The target is the Ribosomal RNA adenine methylase transferase N-terminal domain-containing protein from a Marinimicrobia bacterium.

Target sequence: MIFWLIEQLDFWSDAYIMMQREVAERLIADVGTKQYGRISVVTSVYLKKKICLNIPPEVFYPKPKVRSSLVKFTKRTKSIVRDAEFVKFNNLVRTAFSMRRKMIKNTLAGYDFSSEVKNSIDFTRRPETISPKEFAFLTKSIL

Starting minibinder sequence: EKIIDKNLRVYGASFSADGDDDDLDLVVLRDADAEEEEDDEEEEKKIIELILEYILDNFFGGDEDNYDLLKKLLQ

Modelled complex:
Amino acid sequence: MIFWLIEQLDFWSDAYIMMQREVAERLIADVGTKQYGRISVVTSVYLKKKICLNIPPEVFYPKPKVRSSLVKFTKRTKSIVRDAEFVKFNNLVRTAFSMRRKMIKNTLAGYDFSSEVKNSIDFTRRPETISPKEFAFLTKSIL
Amino acid sequence: EKIIDKNLRVYGASFSADGDDDDLDLVVLRDADAEEEEDDEEEEKKIIELILEYILDNFFGGDEDNYDLLKKLLQ
């Protein structure tokens, strides 16, 4: 579980994980792309991620039906969210992505936010347009 | 748990992400205490090569065709 890697940050310096290419593409997806989602955001708090190799299926036996990618993870020198706030951040992001096609004003209606963040972030935006740093700002601004 | 070089350990794992059916086939960790390496790009290439050799040895053993694929991937 990739969240298990985040729980074990002190154990490792680099991680190389082979996964299905579709999964890798979601993990490394930039804000605003189709693949960008909850896992893209949450893993960005602690991790830098890149596809370092696309593996042809012919190297495996039995040959898999899908193509694989090797993803390199390194740790951010500064996390986007402090550890004490990570649970709130994860819950906020999960809630925002619960209905991907809906504006965050609708999905996050159960939260109260400071005036500062309401002036900085347009709540008519959909979650796939919200950067990890913007989600961190939202998290810090919960009343 | 398997060591493939001085500070590289191999784990097997599977996981689900964002409600999709996702699997991890291989996890390789480099120890937190590991001292590197003046050139991160060269170290990365060496690690990738070791991982590919591990894959070929363990998921489909040492066929000459598979070693040719390894050479192409490392170019």

All structures and effects on binding described here came from a prediction model, and none was measured in the laboratory.

## Mutant 1: Third strand, loop and second helix

R30Y/F60L/L73V scored below the starting design and was dropped. Binder Arg30 had paired its backbone with target Ser13 and Asp14 and formed a salt bridge to Asp14, which tyrosine cannot make. Binder Phe60 had rested on target Val59, Phe60 and Tyr61, and binder Leu73 on target Pro56. The mutant could not be placed reliably, so its contacts were unknown.

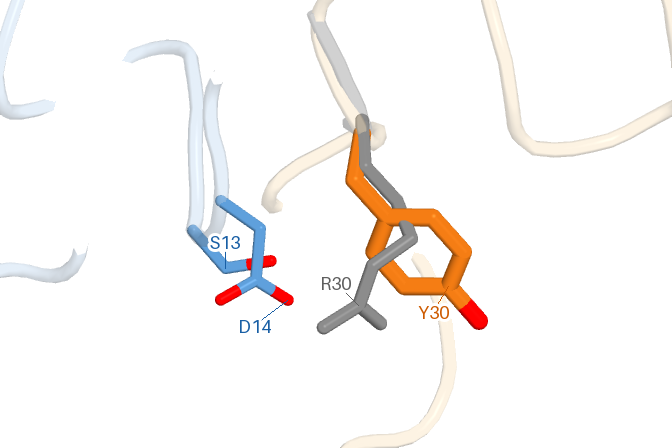
R30Y beside target Ser13 and Asp14, with the old side chain gray, the new one orange and target residues blue. Dashes in these pictures mark polar contacts in a single prediction; some don't hold up in repeat predictions, and the text doesn't count them.

## Mutant 2: Third strand and both helices

With D25S/I48L/N66S, predicted binding was stronger, and this became the current lead. Binder Leu48 kept isoleucine's contact with target Cys52 and also reached Tyr16, suggesting that its shape suited this hydrophobic patch. Both new serines only grazed the target. Elsewhere, binder Asp22 gained a hydrogen bond to the target's Lys65 backbone, while binder Phe60 lost some packing.

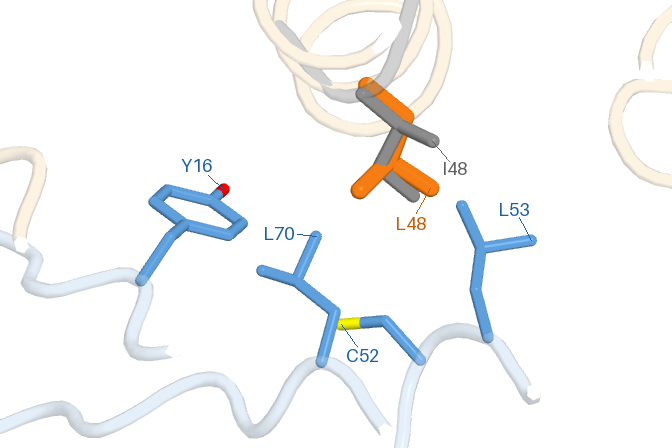
I48L among target Tyr16, Cys52, Leu53 and Leu70.

## Mutant 3: Loop, third strand and first helix

A17P/D18S/L29I/I47T outperformed the current lead in silico and replaced it. Binder Ile29 stayed against target Trp4 and Trp12 but left Ala15, and Thr47 still met target Tyr16. Binder position 17 traded packing on target Pro64 for a glancing contact with Pro62. Binder Asp39 gained a salt bridge to target Lys72, which may have helped, although it also approached the target's negatively charged Asp14.

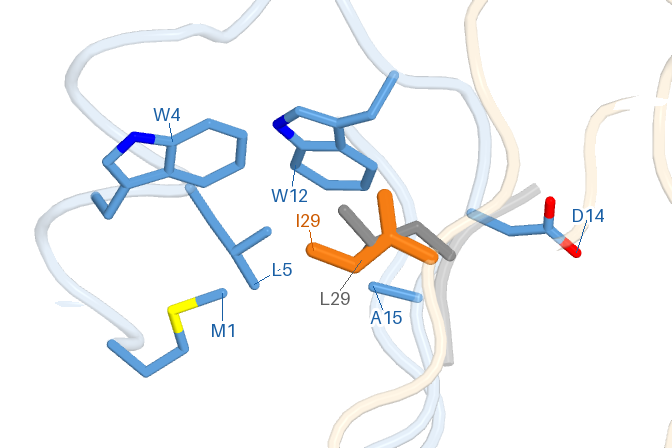
L29I with target Trp4, Leu5, Trp12 and Ala15.

## Mutant 4: Third strand and helix ends

Computed binding went down with L24Y/S25V/F59I/L74E. Binder Tyr24 retained the contact with target Phe60 and added packing on Pro64 and a hydrogen bond to the Pro62 backbone. Binder Ile59 also still met target Phe60. However, binder Phe15, Ser66 and Leu69 came away from target Pro62, Val59 and Pro56, respectively, and those losses may have outweighed the local gain.

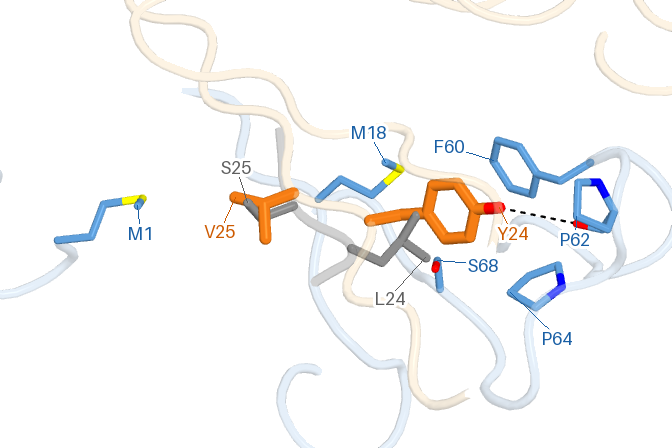
L24Y/S25V near target Met18, Phe60, Pro62 and Pro64.

## Mutant 5: Third strand and second helix

L26M/V27A/R30M/L69V was predicted to be severely damaging, and gave no dependable complex. Binder Leu26 and Arg30 had paired with the target's strand at Met18 and Ser13/Asp14. Binder Val27 had covered target Met1 and Ile17, and Leu69 had met target Pro56. Smaller side chains at 27 and 69 and the missing charge at 30 were all plausible causes.

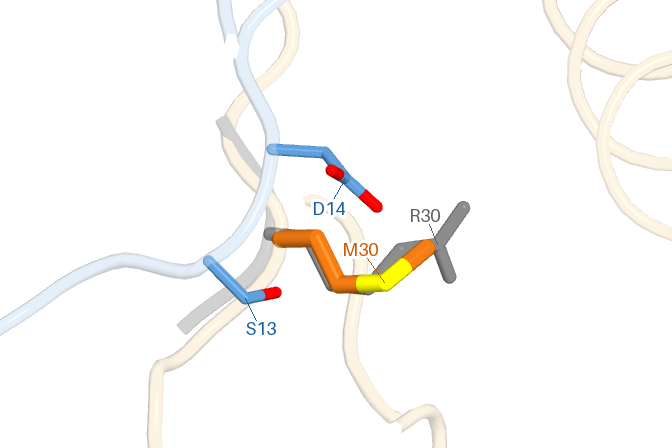
R30M next to target Ser13 and Asp14.

## Mutant 6: First two strands and a loop

I3E/G12Y/S16N/F60A scored above the current lead, and all four changes were kept. Binder Phe60 by now only brushed target Val59 and Tyr61, and alanine made similarly light contact, so the ring appeared dispensable. Binder Tyr12 just reached target Met1, while Glu3 and Asn16 stayed outside the interface. The contacts did not explain the gain.

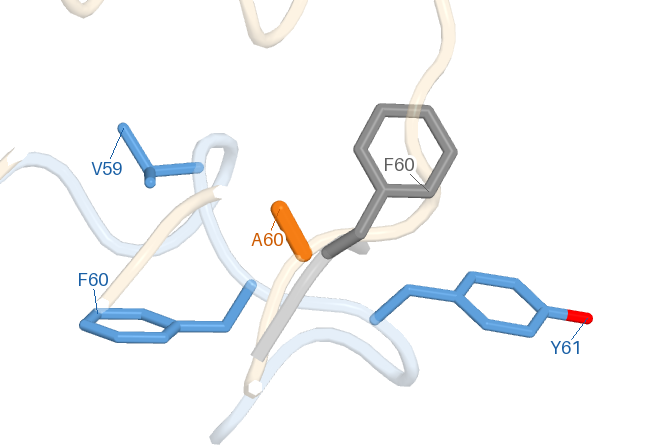
Binder F60A opposite target Val59, Phe60 and Tyr61.

## Mutant 7: N-terminus and first helix

E1D/E53D/L56V/D57E was predicted to be advantageous and became the current lead. None of these binder positions had a lasting target contact before or after, although binder Asp22 gained packing against target Lys65. These conservative changes may have acted indirectly, through the binder's own fold.

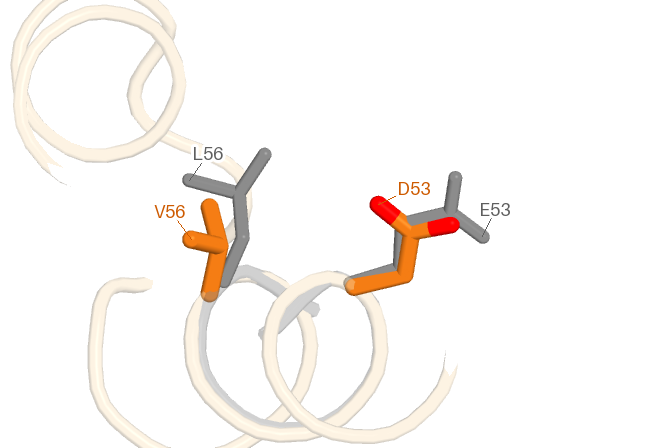
L56V/E53D on the binder, with no target residue near enough to show.

## Mutant 8: Loop and third strand

Predicted binding was far weaker with D22F/V28K/R30V, for which no trustworthy arrangement emerged. Binder Asp22 had hydrogen-bonded to the backbone of target Lys65 and Val66, something a phenyl ring cannot do. V28K put a charge where the binder paired with target Tyr16, and R30V removed the charged partner of target Asp14. Any of these could have contributed.

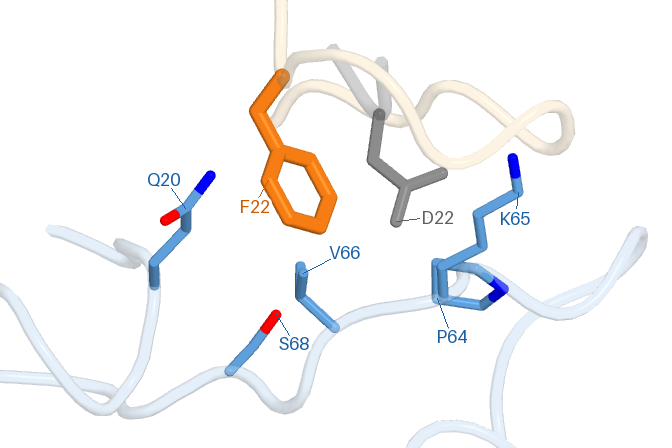
D22F overlaid on the earlier design's pose, near target Pro64, Lys65 and Val66.

## Mutant 9: Strand end and both helices

R30K/A32N/L52F/L70I underperformed the current lead in silico. Binder Lys30 preserved the backbone pairing but lost the salt bridge to target Asp14, suggesting that arginine's reach or shape mattered as well as its charge. Binder Asn32 gave up alanine's pairing and packing with target Phe11 for a hydrogen bond to the Asp10 backbone. Binder Phe52 spread from target Leu53 onto Ile55 and Leu70, apparently without making up the difference.

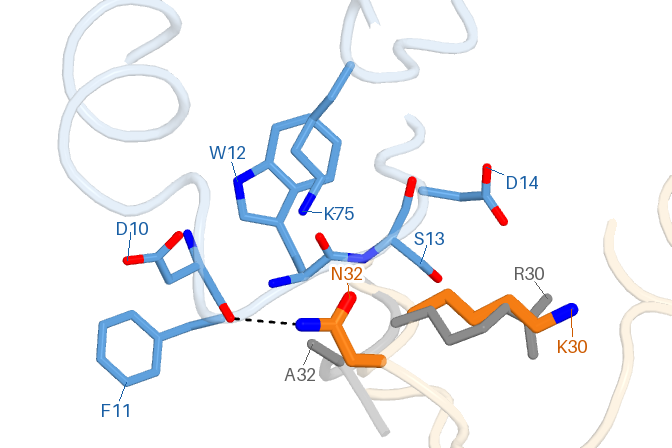
R30K/A32N alongside target Asp10, Phe11, Trp12, Ser13 and Asp14.

## Mutant 10: Two methionines and a tryptophan

D22M/S25M/L48W lowered computed binding. Binder Met22 still lay against target Pro64 and Val66 but lacked aspartate's hydrogen bonds to that loop, and binder Asp39 lost its salt bridge to target Lys72. Binder Met25 and Trp48 added contacts with target Met1 and Leu53, respectively. The extra hydrophobic packing seemed a poor exchange for the polar interactions.

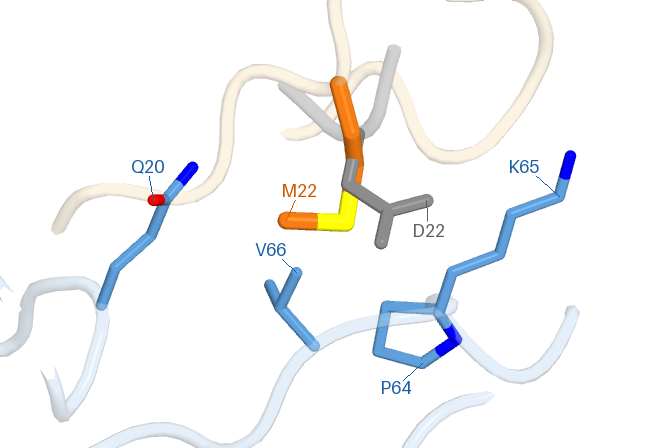
D22M with target Gln20, Pro64, Lys65 and Val66.

## Mutant 11: Along the third strand

V27M/V28Q/R30K/A32V scored far below the current lead. These binder positions had packed against target Met1, Phe11, Trp12 and Ile17 and supplied much of the backbone pairing. The binder now sat differently, with none of the four steadily engaged. Although pairing uses backbone atoms, it probably depended on side chains that held the strand in place.

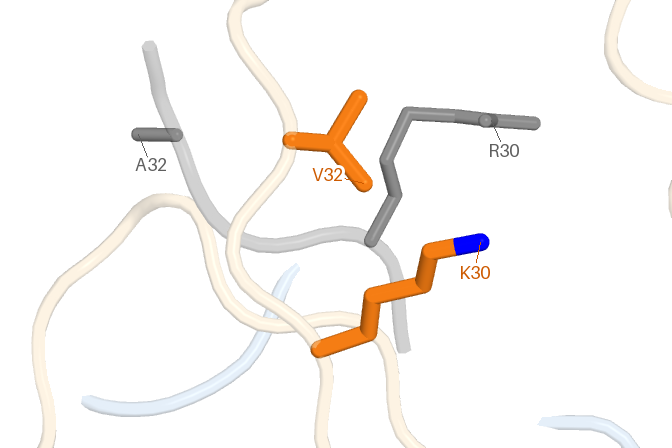
R30K/A32V with the earlier binder overlaid on the mutant's pose and no target residue within drawing range.

## Mutant 12: Both helices

L52I/N58K/D68E was predicted to be tolerated, scoring about level with the current lead, and was not adopted. Binder Ile52 met target Leu53 just as leucine had, consistent with their similar size and hydrophobicity. Binder positions 58 and 68 remained off the interface. Binder Asp22 and Ser66 each lost a hydrogen bond to the target without an evident net cost.

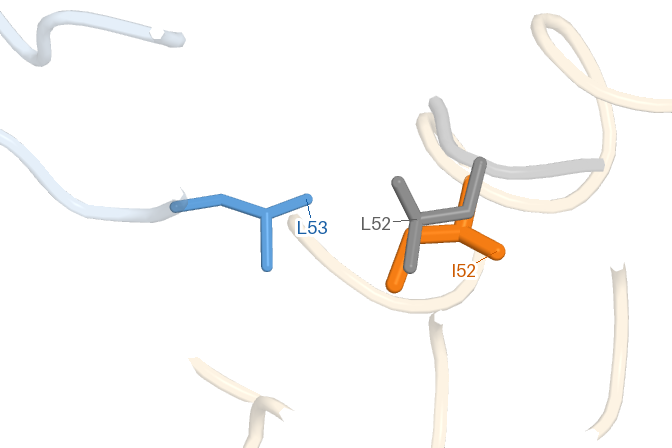
L52I against target Leu53.

## Mutant 13: Four charged positions

Computed binding fell sharply with R30H/D31I/E36Y/E44N, and the binder's placement was uncertain. Binder Asp31 and Glu36 had contributed little direct contact. In contrast, binder Arg30 had formed a salt bridge with target Asp14, and binder Glu44 with target Lys50 and Lys72. Replacing both with largely neutral side chains was a likely cause.

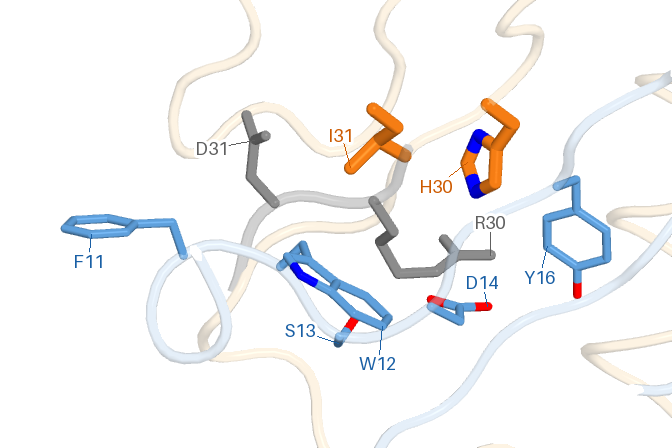
R30H/D31I superimposed on the earlier design's pose, beside target Phe11, Trp12, Ser13 and Asp14.

## Mutant 14: Four hydrophobic positions

L26Q/I51V/L69F/L74F greatly underperformed the current lead in silico and yielded no reliable binding geometry. Binder Leu26 had rested on target Met18, Ile51 on target Tyr16 and Leu70, and Leu69 on target Pro56 and Val59. A polar glutamine, a shorter valine or a bulkier phenylalanine could each have disturbed this nonpolar packing.

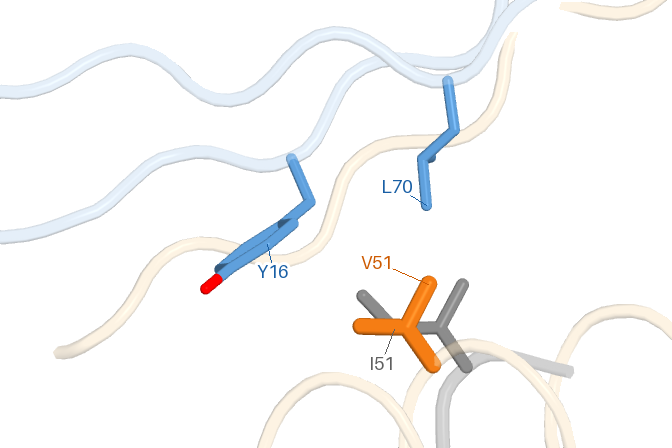
I51V near target Tyr16 and Leu70.

## Mutant 15: One strand and two helix positions

L26Y/E44D/S66L made predicted binding much weaker. Binder Tyr26 maintained both pairing and packing with target Met18. The shorter binder Asp44 reached target Lys72 but no longer Lys50. Binder Leu66 added packing on target Glu58 but lacked serine's hydrogen bond to the Val59 backbone, and binder Asp22 lost its hold on target Pro64 and Lys65. The penalty may have been spread across these sites.

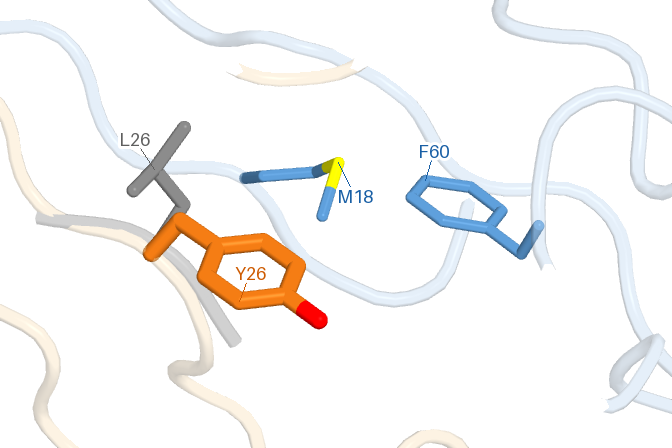
L26Y beside target Met18 and Phe60.

## Mutant 16: Third strand and position 70

L26E/R30K/D31Y/L70V scored far below the current lead. Binder positions 26 and 30 lost all steady contact with the target's strand, whereas binder Val70 still touched target Val59. Burying a glutamate against target Met18 would be unfavorable and, together with the loss of arginine, may have undone the pairing.

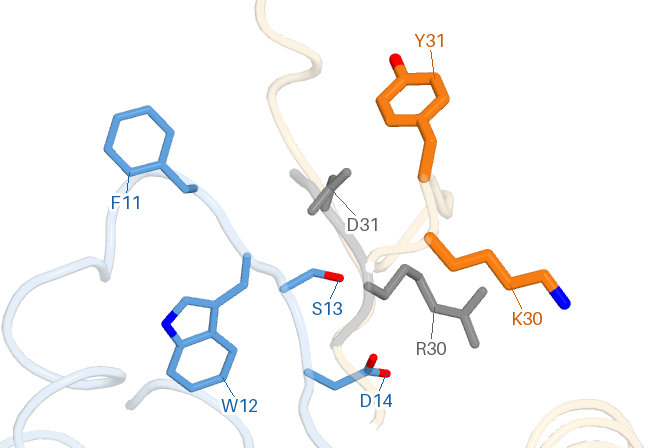
R30K/D31Y with target Phe11, Trp12, Ser13 and Asp14.

## Mutant 17: Position 24 and both helices

L24I/E44D/L52Y/L70F was predicted to be damaging. Binder Ile24 kept target Met18 and Phe60 and added Pro64. The two aromatic changes swapped partners: binder position 52 moved from target Leu53 to Val59, and position 70 did the reverse. Binder Asp44 again missed target Lys50, and Asp39 lost target Lys72, so weaker charge pairing may have contributed.

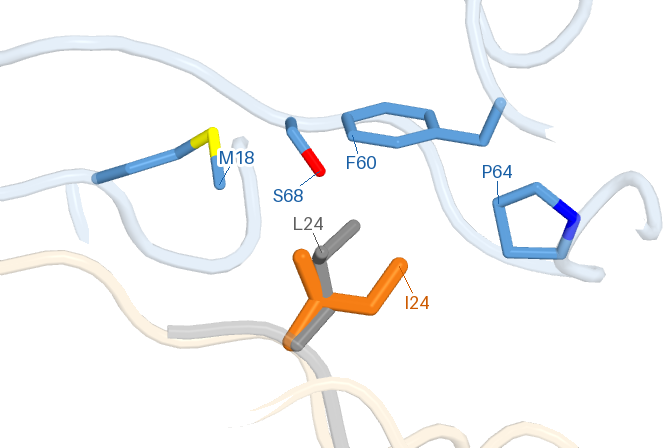
L24I among target Met18, Phe60, Pro64 and Ser68.

## Mutant 18: Polar groups at nonpolar positions

With L24K/F59H/L73Y/L74Q, computed binding went down. Binder Lys24 lost leucine's contacts with target Met18 and Phe60. Binder His59 kept its backbone pairing with target Tyr61 and its packing on Phe60 but left Met18, while binder Tyr73 held target Pro56 but not Leu53. These hydrophobic surfaces probably suited the original nonpolar side chains better.

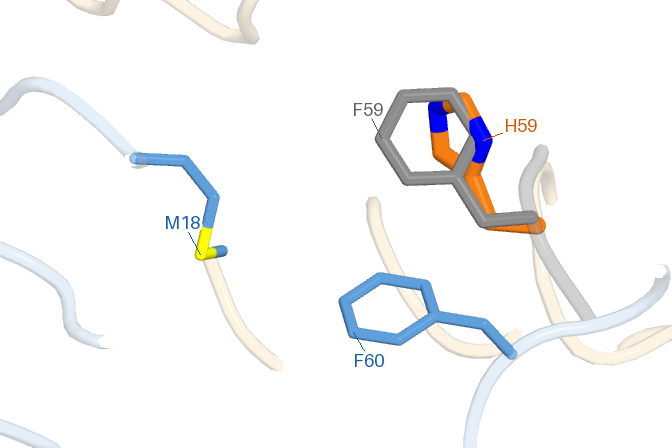
F59H next to target Met18 and Phe60.

## The final design and what the predictions favor

The best design was mutant 7, whose predicted binding was far stronger than that of the start. It combined D25S/I48L/N66S, A17P/D18S/L29I/I47T, I3E/G12Y/S16N/F60A and E1D/E53D/L56V/D57E.

Final sequence: DKEIDKNLRVYYASFNPSGDDDDLSLVVIRDADAEEEEDDEEEEKKTLELILDYIVENFAGGDEDSYDLLKKLLQ

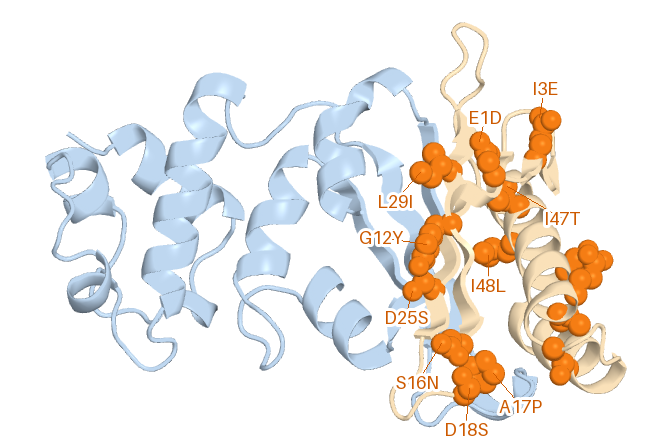
The final complex, with the target pale blue, the binder pale orange and side chains that differ from the start as orange spheres.

The predictions favored a binder strand paired with the target's Ser13 to Met18 strand through binder Leu26, Val28 and Arg30, extended by binder Ala32 at target Phe11. Every mutant that replaced Leu26 or Arg30 scored lower, even with lysine at 30. Changes always came in groups, so preferences at single positions remain inferences.

Around that strand, the models favored nonpolar side chains: binder Val27 on target Met1 and Ile17, Ile29 on target Trp4 and Trp12, Leu24 and Phe59 on target Met18 and Phe60, Leu48 and Ile51 on target Tyr16, and leucine or isoleucine at 52 on target Leu53. Binder Leu69, Leu70 and Leu73 covered target Pro56 and Val59. The preferred polar anchors were binder Arg30 for target Asp14, Glu44 for target Lys50 and Lys72, and Asp22 for the backbone of target Lys65 and Val66.

The predictions argued against charges at binder positions 24, 26 and 28, hydrophobic replacements for Asp22, and shortening Glu44. Larger aromatics at 24, 48 or 52 sometimes added contacts, but never appeared in a mutant with stronger predicted binding.